# Side-chain replacements in an antibody Fv modelled against ribosomal protein uL22

The target is the bacterial large ribosomal subunit protein uL22: MAETKTGTQASMRFLRIAPRKIRLVAEMVRGKNVEEALNILRFTRKRSARHLTKLIKSAVANADQKGGVNVDRLYVGRLLVDGGPTLKRWRPRAMGRATPVRRRVSHITVVLEQRS

The starting Fv, with heavy (HC) and light (LC) chains each numbered sequentially, is: VH: QVQLVQSGAEVKKTGSSVKVSCKASGYNFNSYTIHWVRQAPGQALEWMGHFNLEFDTIKYNDKFKGRVTLTVDRSMSTAYMELSSLRSEDTAMYYCKTGEIGPQYWGQGTMVTVSS VL: DIVMTQSPDSLAVSLGERATINCKSSQSIYLSILEKDLLTWYQQKPGQPPKLLIYWASSRGSGVPDRFSGSGSGTDFTLTISSLQAEDVAVYYCQNPYKLRITFGQGTKVEIK

In silico complex, binder last:
Amino acid sequence: MAETKTGTQASMRFLRIAPRKIRLVAEMVRGKNVEEALNILRFTRKRSARHLTKLIKSAVANADQKGGVNVDRLYVGRLLVDGGPTLKRWRPRAMGRATPVRRRVSHITVVLEQRS
Amino acid sequence: QVQLVQSGAEVKKTGSSVKVSCKASGYNFNSYTIHWVRQAPGQALEWMGHFNLEFDTIKYNDKFKGRVTLTVDRSMSTAYMELSSLRSEDTAMYYCKTGEIGPQYWGQGTMVTVSS
Amino acid sequence: DIVMTQSPDSLAVSLGERATINCKSSQSIYLSILEKDLLTWYQQKPGQPPKLLIYWASSRGSGVPDRFSGSGSGTDFTLTISSLQAEDVAVYYCQNPYKLRITFGQGTKVEIK
Repeated sequence: MAETKTGTQASMRFLRIAPRKIRLVAEMVRGKNVEEALNILRFTRKRSARHLTKLIKSAVANADQKGGVNVDRLYVGRLLVDGGPTLKRWRPRAMGRATPVRRRVSHITVVLEQRS
Repeated sequence: QVQLVQSGAEVKKTGSSVKVSCKASGYNFNSYTIHWVRQAPGQALEWMGHFNLEFDTIKYNDKFKGRVTLTVDRSMSTAYMELSSLRSEDTAMYYCKTGEIGPQYWGQGTMVTVSS
Repeated sequence: DIVMTQSPDSLAVSLGERATINCKSSQSIYLSILEKDLLTWYQQKPGQPPKLLIYWASSRGSGVPDRFSGSGSGTDFTLTISSLQAEDVAVYYCQNPYKLRITFGQGTKVEIK
């Protein structure tokens, strides 16, 4: 009865935010020390900032559960933002028409690494 | 089913070395830290060091003054702890264990007896 | 290093009564990123390796009866056994897995009065 694979990574799937919007915030924190990344996200007023904060904290918790990790030396090594299925919706318009609206879904994976 | 199986009991003379093995099965050996903990008869637990297989890093308890060497064989899913320059006070039960939090798995222990 | 000091060294408690074990760390073991105190409690019965009881100061490990609870914060922590059972006779250890080094308390022996 081994734990499910947990590690230096954490994932969030089917997030209802477009991948492009998430990538803009992801660039701000990629390569940063975890503490610095969380401070950047704390003062970022984008919806994805809260989700990335939760994701990074979840990855830190996973690393802590495995033991033998110095949290001060963890940094955001990889931050992967993938597009998921596009959800189709309809937006009502005048004169009985409707136009399709595509709602994008994202999958995010953070991988923490440790500086030597 | 997760198992950590340690090598058998050892009787050693002062000044010699002992190498205890810990063979892991039932989980992803490369994703978890292996810790080594010892306990002298009637005494408290004492952490000796760990090998973080995910980050490939090692940390030793400085109290052993460089006498402990931790190694792994990833192909055999086996961790090793070698203690050199044995003293009578090194007589103890030596344990390997996985993880830090959540389900933990401990080896059965290896009794090492050191005599003059 | 962070020194973990337990009290008492031994404790005799009647069956069904409350047992309280204290653990004090020489410095804070609070990890702000996780908002958790990194304190672990172990139970060790004779001839057996230790068993995880509590992690993050107050979270029970898998399969641990709810009569075991952990509390405290900062440097002062408590393990409580609300109604002592015969199978709870053991030595209890607190442990600091805080980022720099793993250290154990000296242990508290719990016996039936």

All structures and outcomes below are computed predictions, and none has been tested in the laboratory.

Step 1. With HC F55I, in CDR-H2, the Fv is predicted to bind more weakly. The phenylalanine lies against target V69, L74, E113 and Q114, whereas isoleucine reaches only Q114. Neighboring HC E54 also loses its hydrogen bonds to target T8. A broad ring probably spans this patch better than a branched chain does. The starting design remains the incumbent.

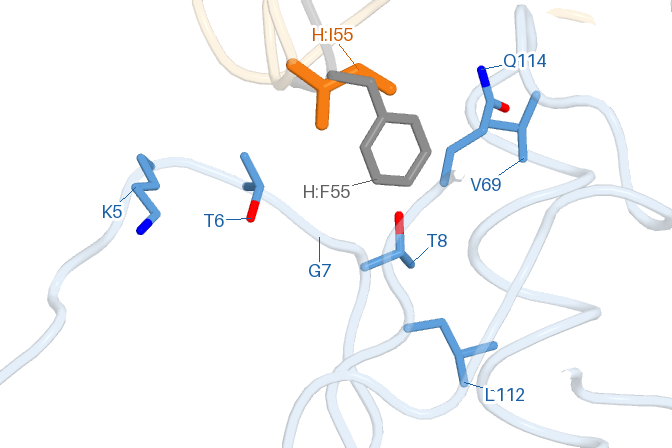
HC F55I near target T8, V69 and Q114, with the old side chain in gray, the new one in orange and target residues in blue. In every panel, a dashed line is a polar contact in that particular model; the discussion ignores those that don't recur across predictions.

Step 2. HC P103N, in CDR-H3, is favored by the calculation and is carried forward. Neither residue makes a persistent contact with the target. Nearby, HC E100 shifts from target G67 to Q65, while HC T33 and E54 lose some packing. These contacts do not explain the gain, although removing proline may let the loop settle differently.

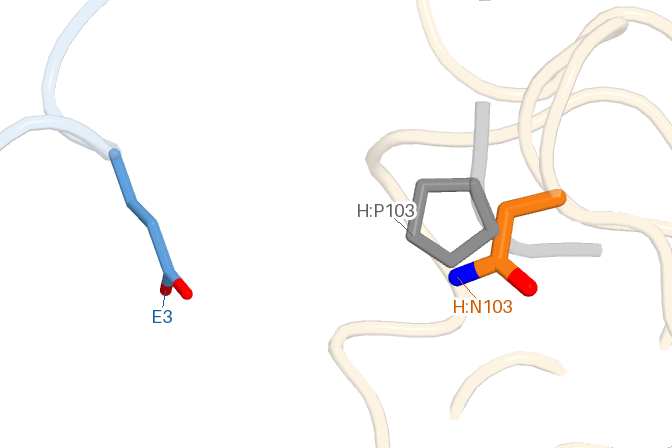
HC P103N, shown with target E3.

Step 3. LC L31I, in CDR-L1, gives a poorer predicted binder and is dropped. Leucine rests against target V71, which isoleucine only grazes, and LC K99 loses its packing against target D72. The two side chains are equally large and both hydrophobic, so branching close to the backbone is the likely drawback.

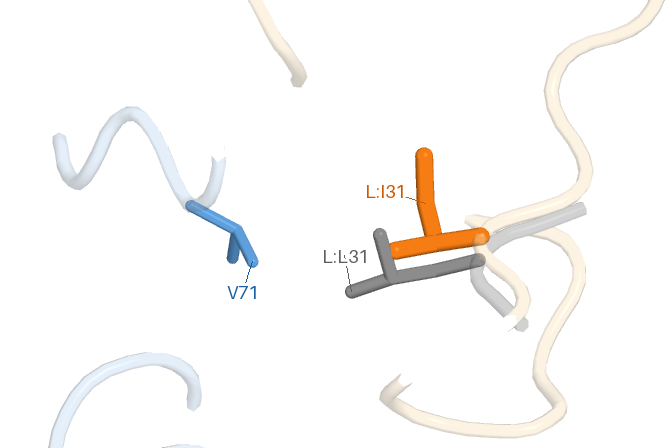
LC L31I beside target V71.

Step 4. HC F55T is predicted to be severely damaging. In the incumbent, the ring covers target G7, V69, L74, E113 and Q114; with threonine, the Fv can no longer be placed reliably on the target. A small polar residue presumably supplies too little nonpolar surface, and F55 stays.

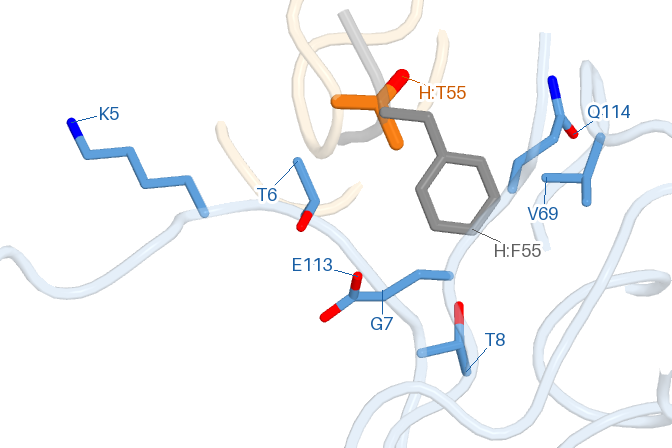
HC F55T with target G7, V69, E113 and Q114.

Step 5. The Fv carrying LC K99G, in CDR-L3, is predicted to bind more weakly. Lysine lies along target D72 and forms a salt bridge with it, while glycine has no lasting contact. Adjacent LC L100 also leaves target N70. New packing by LC Y98 on target V71 and HC E54 on target K66 apparently cannot make up for the lost charge pair, so lysine is retained.

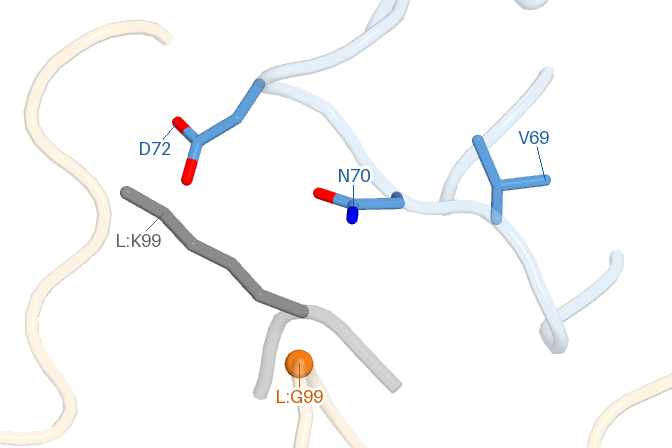
LC K99G near target V69, N70 and D72.

Step 6. HC S31L, HC F55V and LC L100Y together are strongly disfavored by the calculation, and the set is discarded. HC L31, in CDR-H1, only brushes target K5 and K66. HC V55 keeps a marginal contact with target Q114, and LC Y100 gives up the leucine's hold on the target loop G68–N70. The loss of the HC F55 ring fits steps 1 and 4, but no single replacement can be assigned the blame.

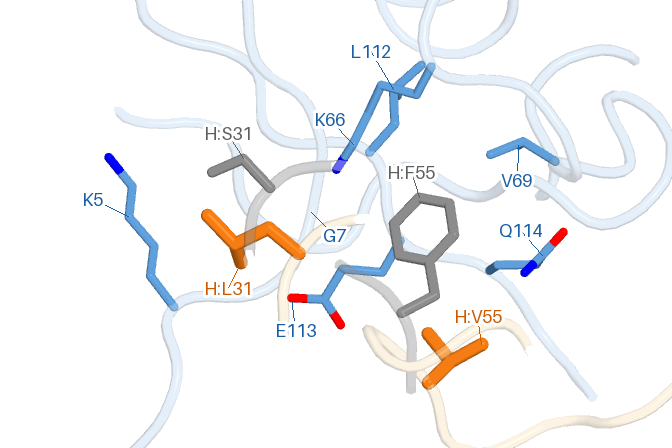
HC F55V and HC S31L with target K5, K66, V69 and Q114.

Step 7. LC L34E, in CDR-L1, makes a far poorer predicted binder and is rejected. Leucine sits on a helical face formed by target V60, A61 and D64, and the glutamate variant has no dependable binding pose. A carboxylate here would probably be partly buried against nonpolar residues and repelled by target D64.

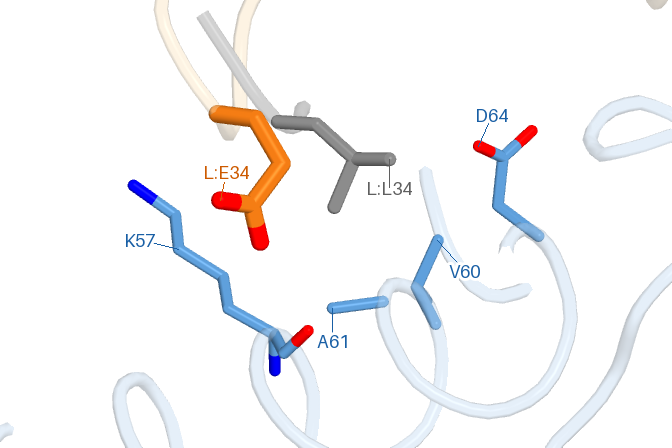
LC L34E, laid onto the earlier design's pose, with target K57, V60, A61 and D64.

Step 8. With HC I101R, in CDR-H3, the Fv is predicted to bind more tightly. Isoleucine touches target D64 and shares a main-chain hydrogen bond with Q65. Arginine preserves these interactions, adds a salt bridge to D64, and makes further packing and hydrogen bonds with both target residues. HC S31 also gains a hydrogen bond to target K66. A long, positive hydrogen-bond donor appears well matched to this acidic, polar helix end, and the variant becomes the incumbent.

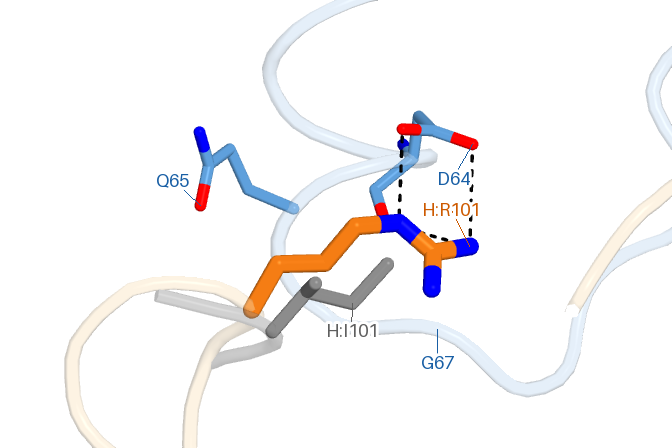
HC I101R with target D64, Q65 and G67.

Step 9. LC L31F is predicted to be tolerated, with no clear gain or loss. In the current incumbent, leucine only skims target D64 and V71, while phenylalanine rests against V60 and V71. The ring evidently fits, but the added packing brings no computed benefit, and the incumbent is unchanged.

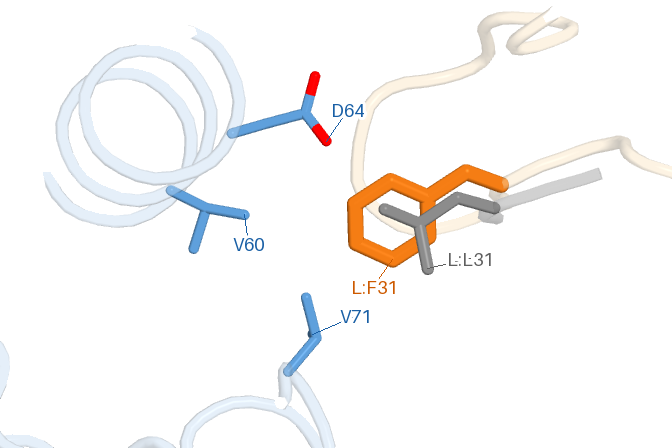
LC L31F among target V60, D64 and V71.

Step 10. The combination of HC S31L, LC L31F and LC P97R is predicted to be advantageous, and all three are carried forward. LC R97, in CDR-L3, forms a salt bridge with target D64 where proline had no steady contact. LC F31 again meets target V60 and V71, while HC L31 trades the hydrogen bond to target K66 for a glancing contact. HC T33 gains hydrogen bonds to the target K66 backbone, although HC R101 loses some contact with D64 and HC F55 leaves target L74. Because LC L31F alone was neutral, the new salt bridge is a plausible contributor, but its effect is not isolated.

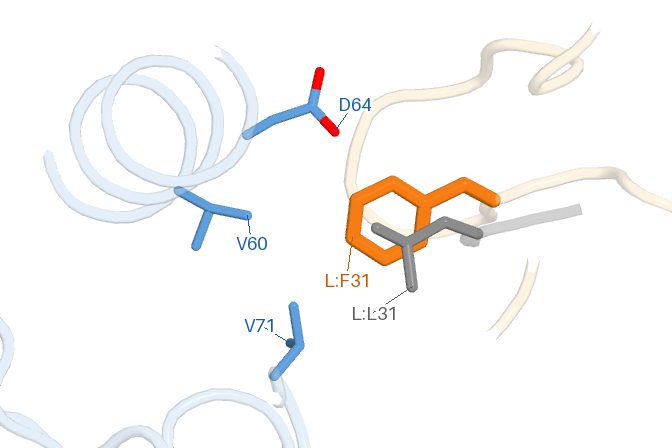
LC L31F with target V60, D64 and V71.

Step 11. HC N52A, HC F55G and HC E100D jointly yield a poorer predicted binder and are not kept. Alanine still touches target G68 but cannot make the asparagine's hydrogen bonds to the G67 and G68 backbone. Glycine abandons target V69 and Q114, and aspartate, shorter than glutamate, makes only faint contact around target G67. HC R101 also loses its hydrogen bond to target Q65. Any of these losses could contribute.

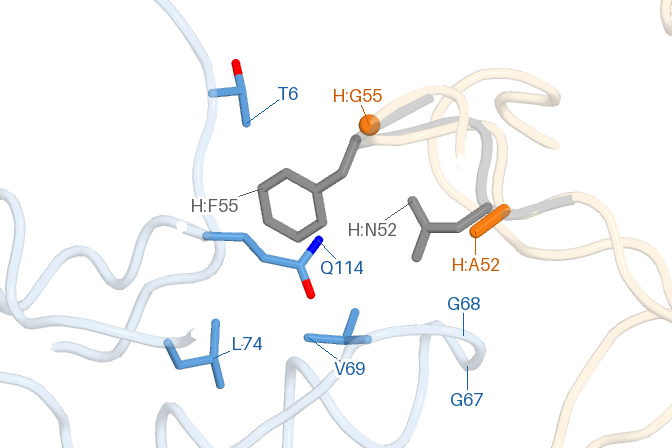
HC F55G and HC N52A with target G67, G68, V69 and Q114.

Step 12. HC N52K, HC E100R and LC I33F together are predicted to be highly damaging, so the incumbent stands. The original HC residues contact the target's G67–G68 turn, and LC I33 lies against target L38 and V60. The variant finds no credible pose, leaving no new contacts to compare. Long cationic side chains may crowd the turn or be repelled by target K66, but the three effects cannot be separated.

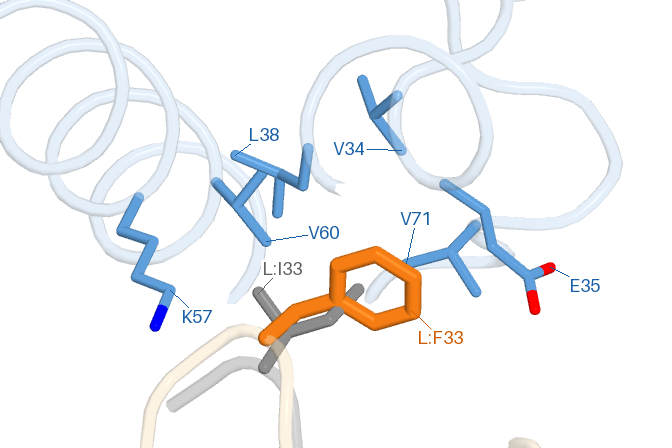
LC I33F with target V34, L38, V60 and V71.

Step 13. HC T33Q, in CDR-H1, is disfavored by the calculation. The main-chain hydrogen bond to target K66 and the packing against G67 survive. However, the threonine's side-chain hydrogen bonds to the K66 and G67 backbone give way to a bond with G68. The short hydroxyl side chain seems better placed for this turn than a longer, more flexible amide, and threonine stays.

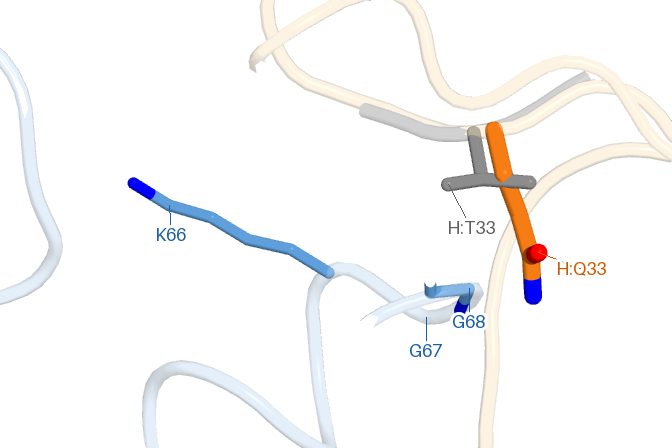
HC T33Q beside target K66, G67 and G68.

Step 14. LC I33Y, in CDR-L1, leaves predicted binding about the same. Tyrosine leaves the isoleucine's site on target L38 and V60 for target V34, E35, V71 and D72, hydrogen-bonding to D72. LC E35 gains a salt bridge with target K57, while HC N52 loses its bond to target G68. The exchanges appear to cancel, and the replacement is not adopted.

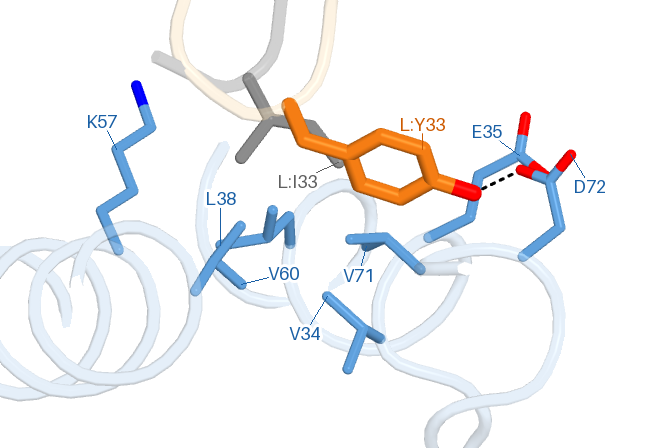
LC I33Y with target V34, E35, L38, V60, V71 and D72.

Step 15. On reverting with HC R101I, the Fv is predicted to bind more weakly. Isoleucine still contacts target Q65, but the arginine's salt bridge to D64 and hydrogen bond to the A61 backbone disappear. HC Y32 and T33 also lose contacts with target K66, and scattered gains elsewhere do not compensate. In agreement with step 8, arginine is kept, even with LC R97 available to pair with target D64.

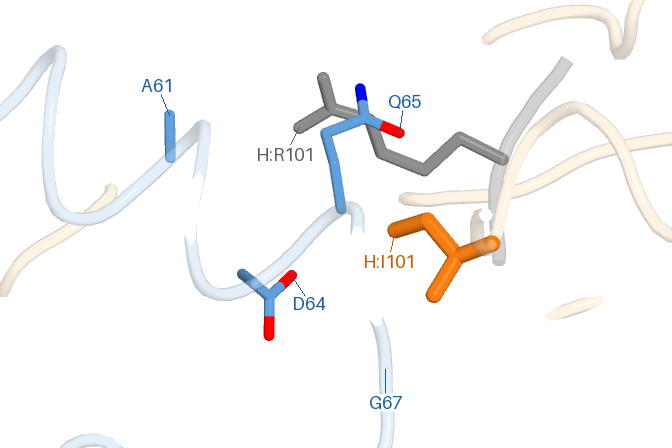
HC R101I with target A61, D64 and Q65.

Step 16. LC F31L, LC I33T and LC R97P in combination are disfavored by the calculation and set aside. Leucine retains target V71 but not V60, threonine moves from target L38 and V60 to target E35, and proline forfeits the salt bridge to target D64. HC R101 regains contacts with target D64, while HC T33 loses its bonds to K66. Both lost nonpolar packing and lost charge pairing may matter, in unknown proportions.

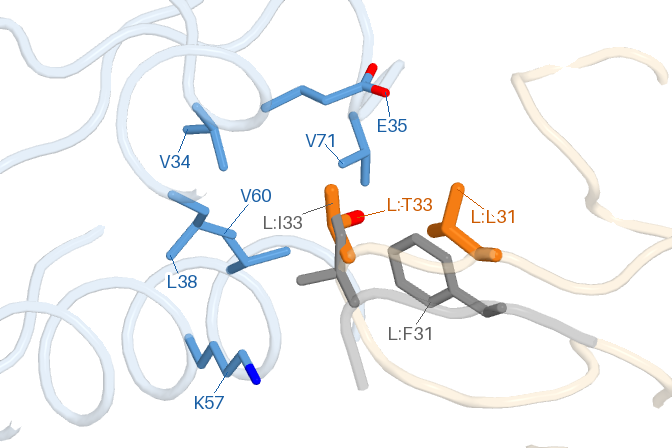
LC I33T and LC F31L with target E35, L38, V60 and V71.

Step 17. HC R101K gives a poorer predicted binder, and arginine is retained. Lysine preserves the salt bridge to target D64, the hydrogen bond to the A61 backbone and the packing against Q65, but not the hydrogen bond to Q65. Charge alone thus seems insufficient: the broad guanidinium group can probably serve more partners at once than an amine can.

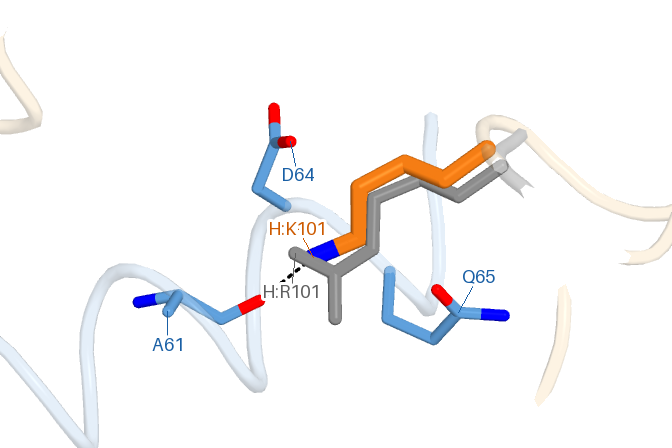
HC R101K with target A61, D64 and Q65.

The best design is the incumbent from step 10, which differs from the start by HC S31L, I101R and P103N and by LC L31F and P97R. It has a confidently modelled interface and is predicted to bind much more tightly than the starting Fv.

Its sequence is: VH: QVQLVQSGAEVKKTGSSVKVSCKASGYNFNLYTIHWVRQAPGQALEWMGHFNLEFDTIKYNDKFKGRVTLTVDRSMSTAYMELSSLRSEDTAMYYCKTGERGNQYWGQGTMVTVSS VL: DIVMTQSPDSLAVSLGERATINCKSSQSIYFSILEKDLLTWYQQKPGQPPKLLIYWASSRGSGVPDRFSGSGSGTDFTLTISSLQAEDVAVYYCQNRYKLRITFGQGTKVEIK

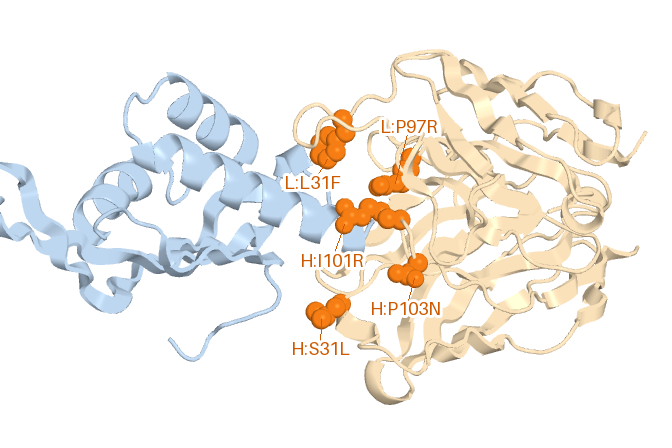
The final complex, with the target in pale blue, the binder in pale orange and side chains that differ from the start as orange spheres.

The predictions favor positive charge facing the target's aspartates. Arginine at HC 101 outperforms isoleucine and lysine at target D64 and Q65, and LC K99 pairs with target D72. LC R97 also pairs with target D64, although its benefit appears only in combination.

Nonpolar surfaces call for hydrophobic partners: the HC F55 ring over target V69 and Q114, LC L34 on V60 and A61, and LC L100 along G68–N70. There is some latitude at LC 31, which accepts leucine or phenylalanine, and at LC 33, which accepts isoleucine or tyrosine. The exposed backbone of target K66–G68 appears to suit short hydrogen-bond donors, as at HC T33 and N52. Asparagine is preferred to proline at HC 103, without a direct contact to explain it.

The calculations argue against smaller side chains at HC 55, an acid at LC 34, isoleucine at LC 31, glutamine at HC 33 and removal of the lysine at LC 99.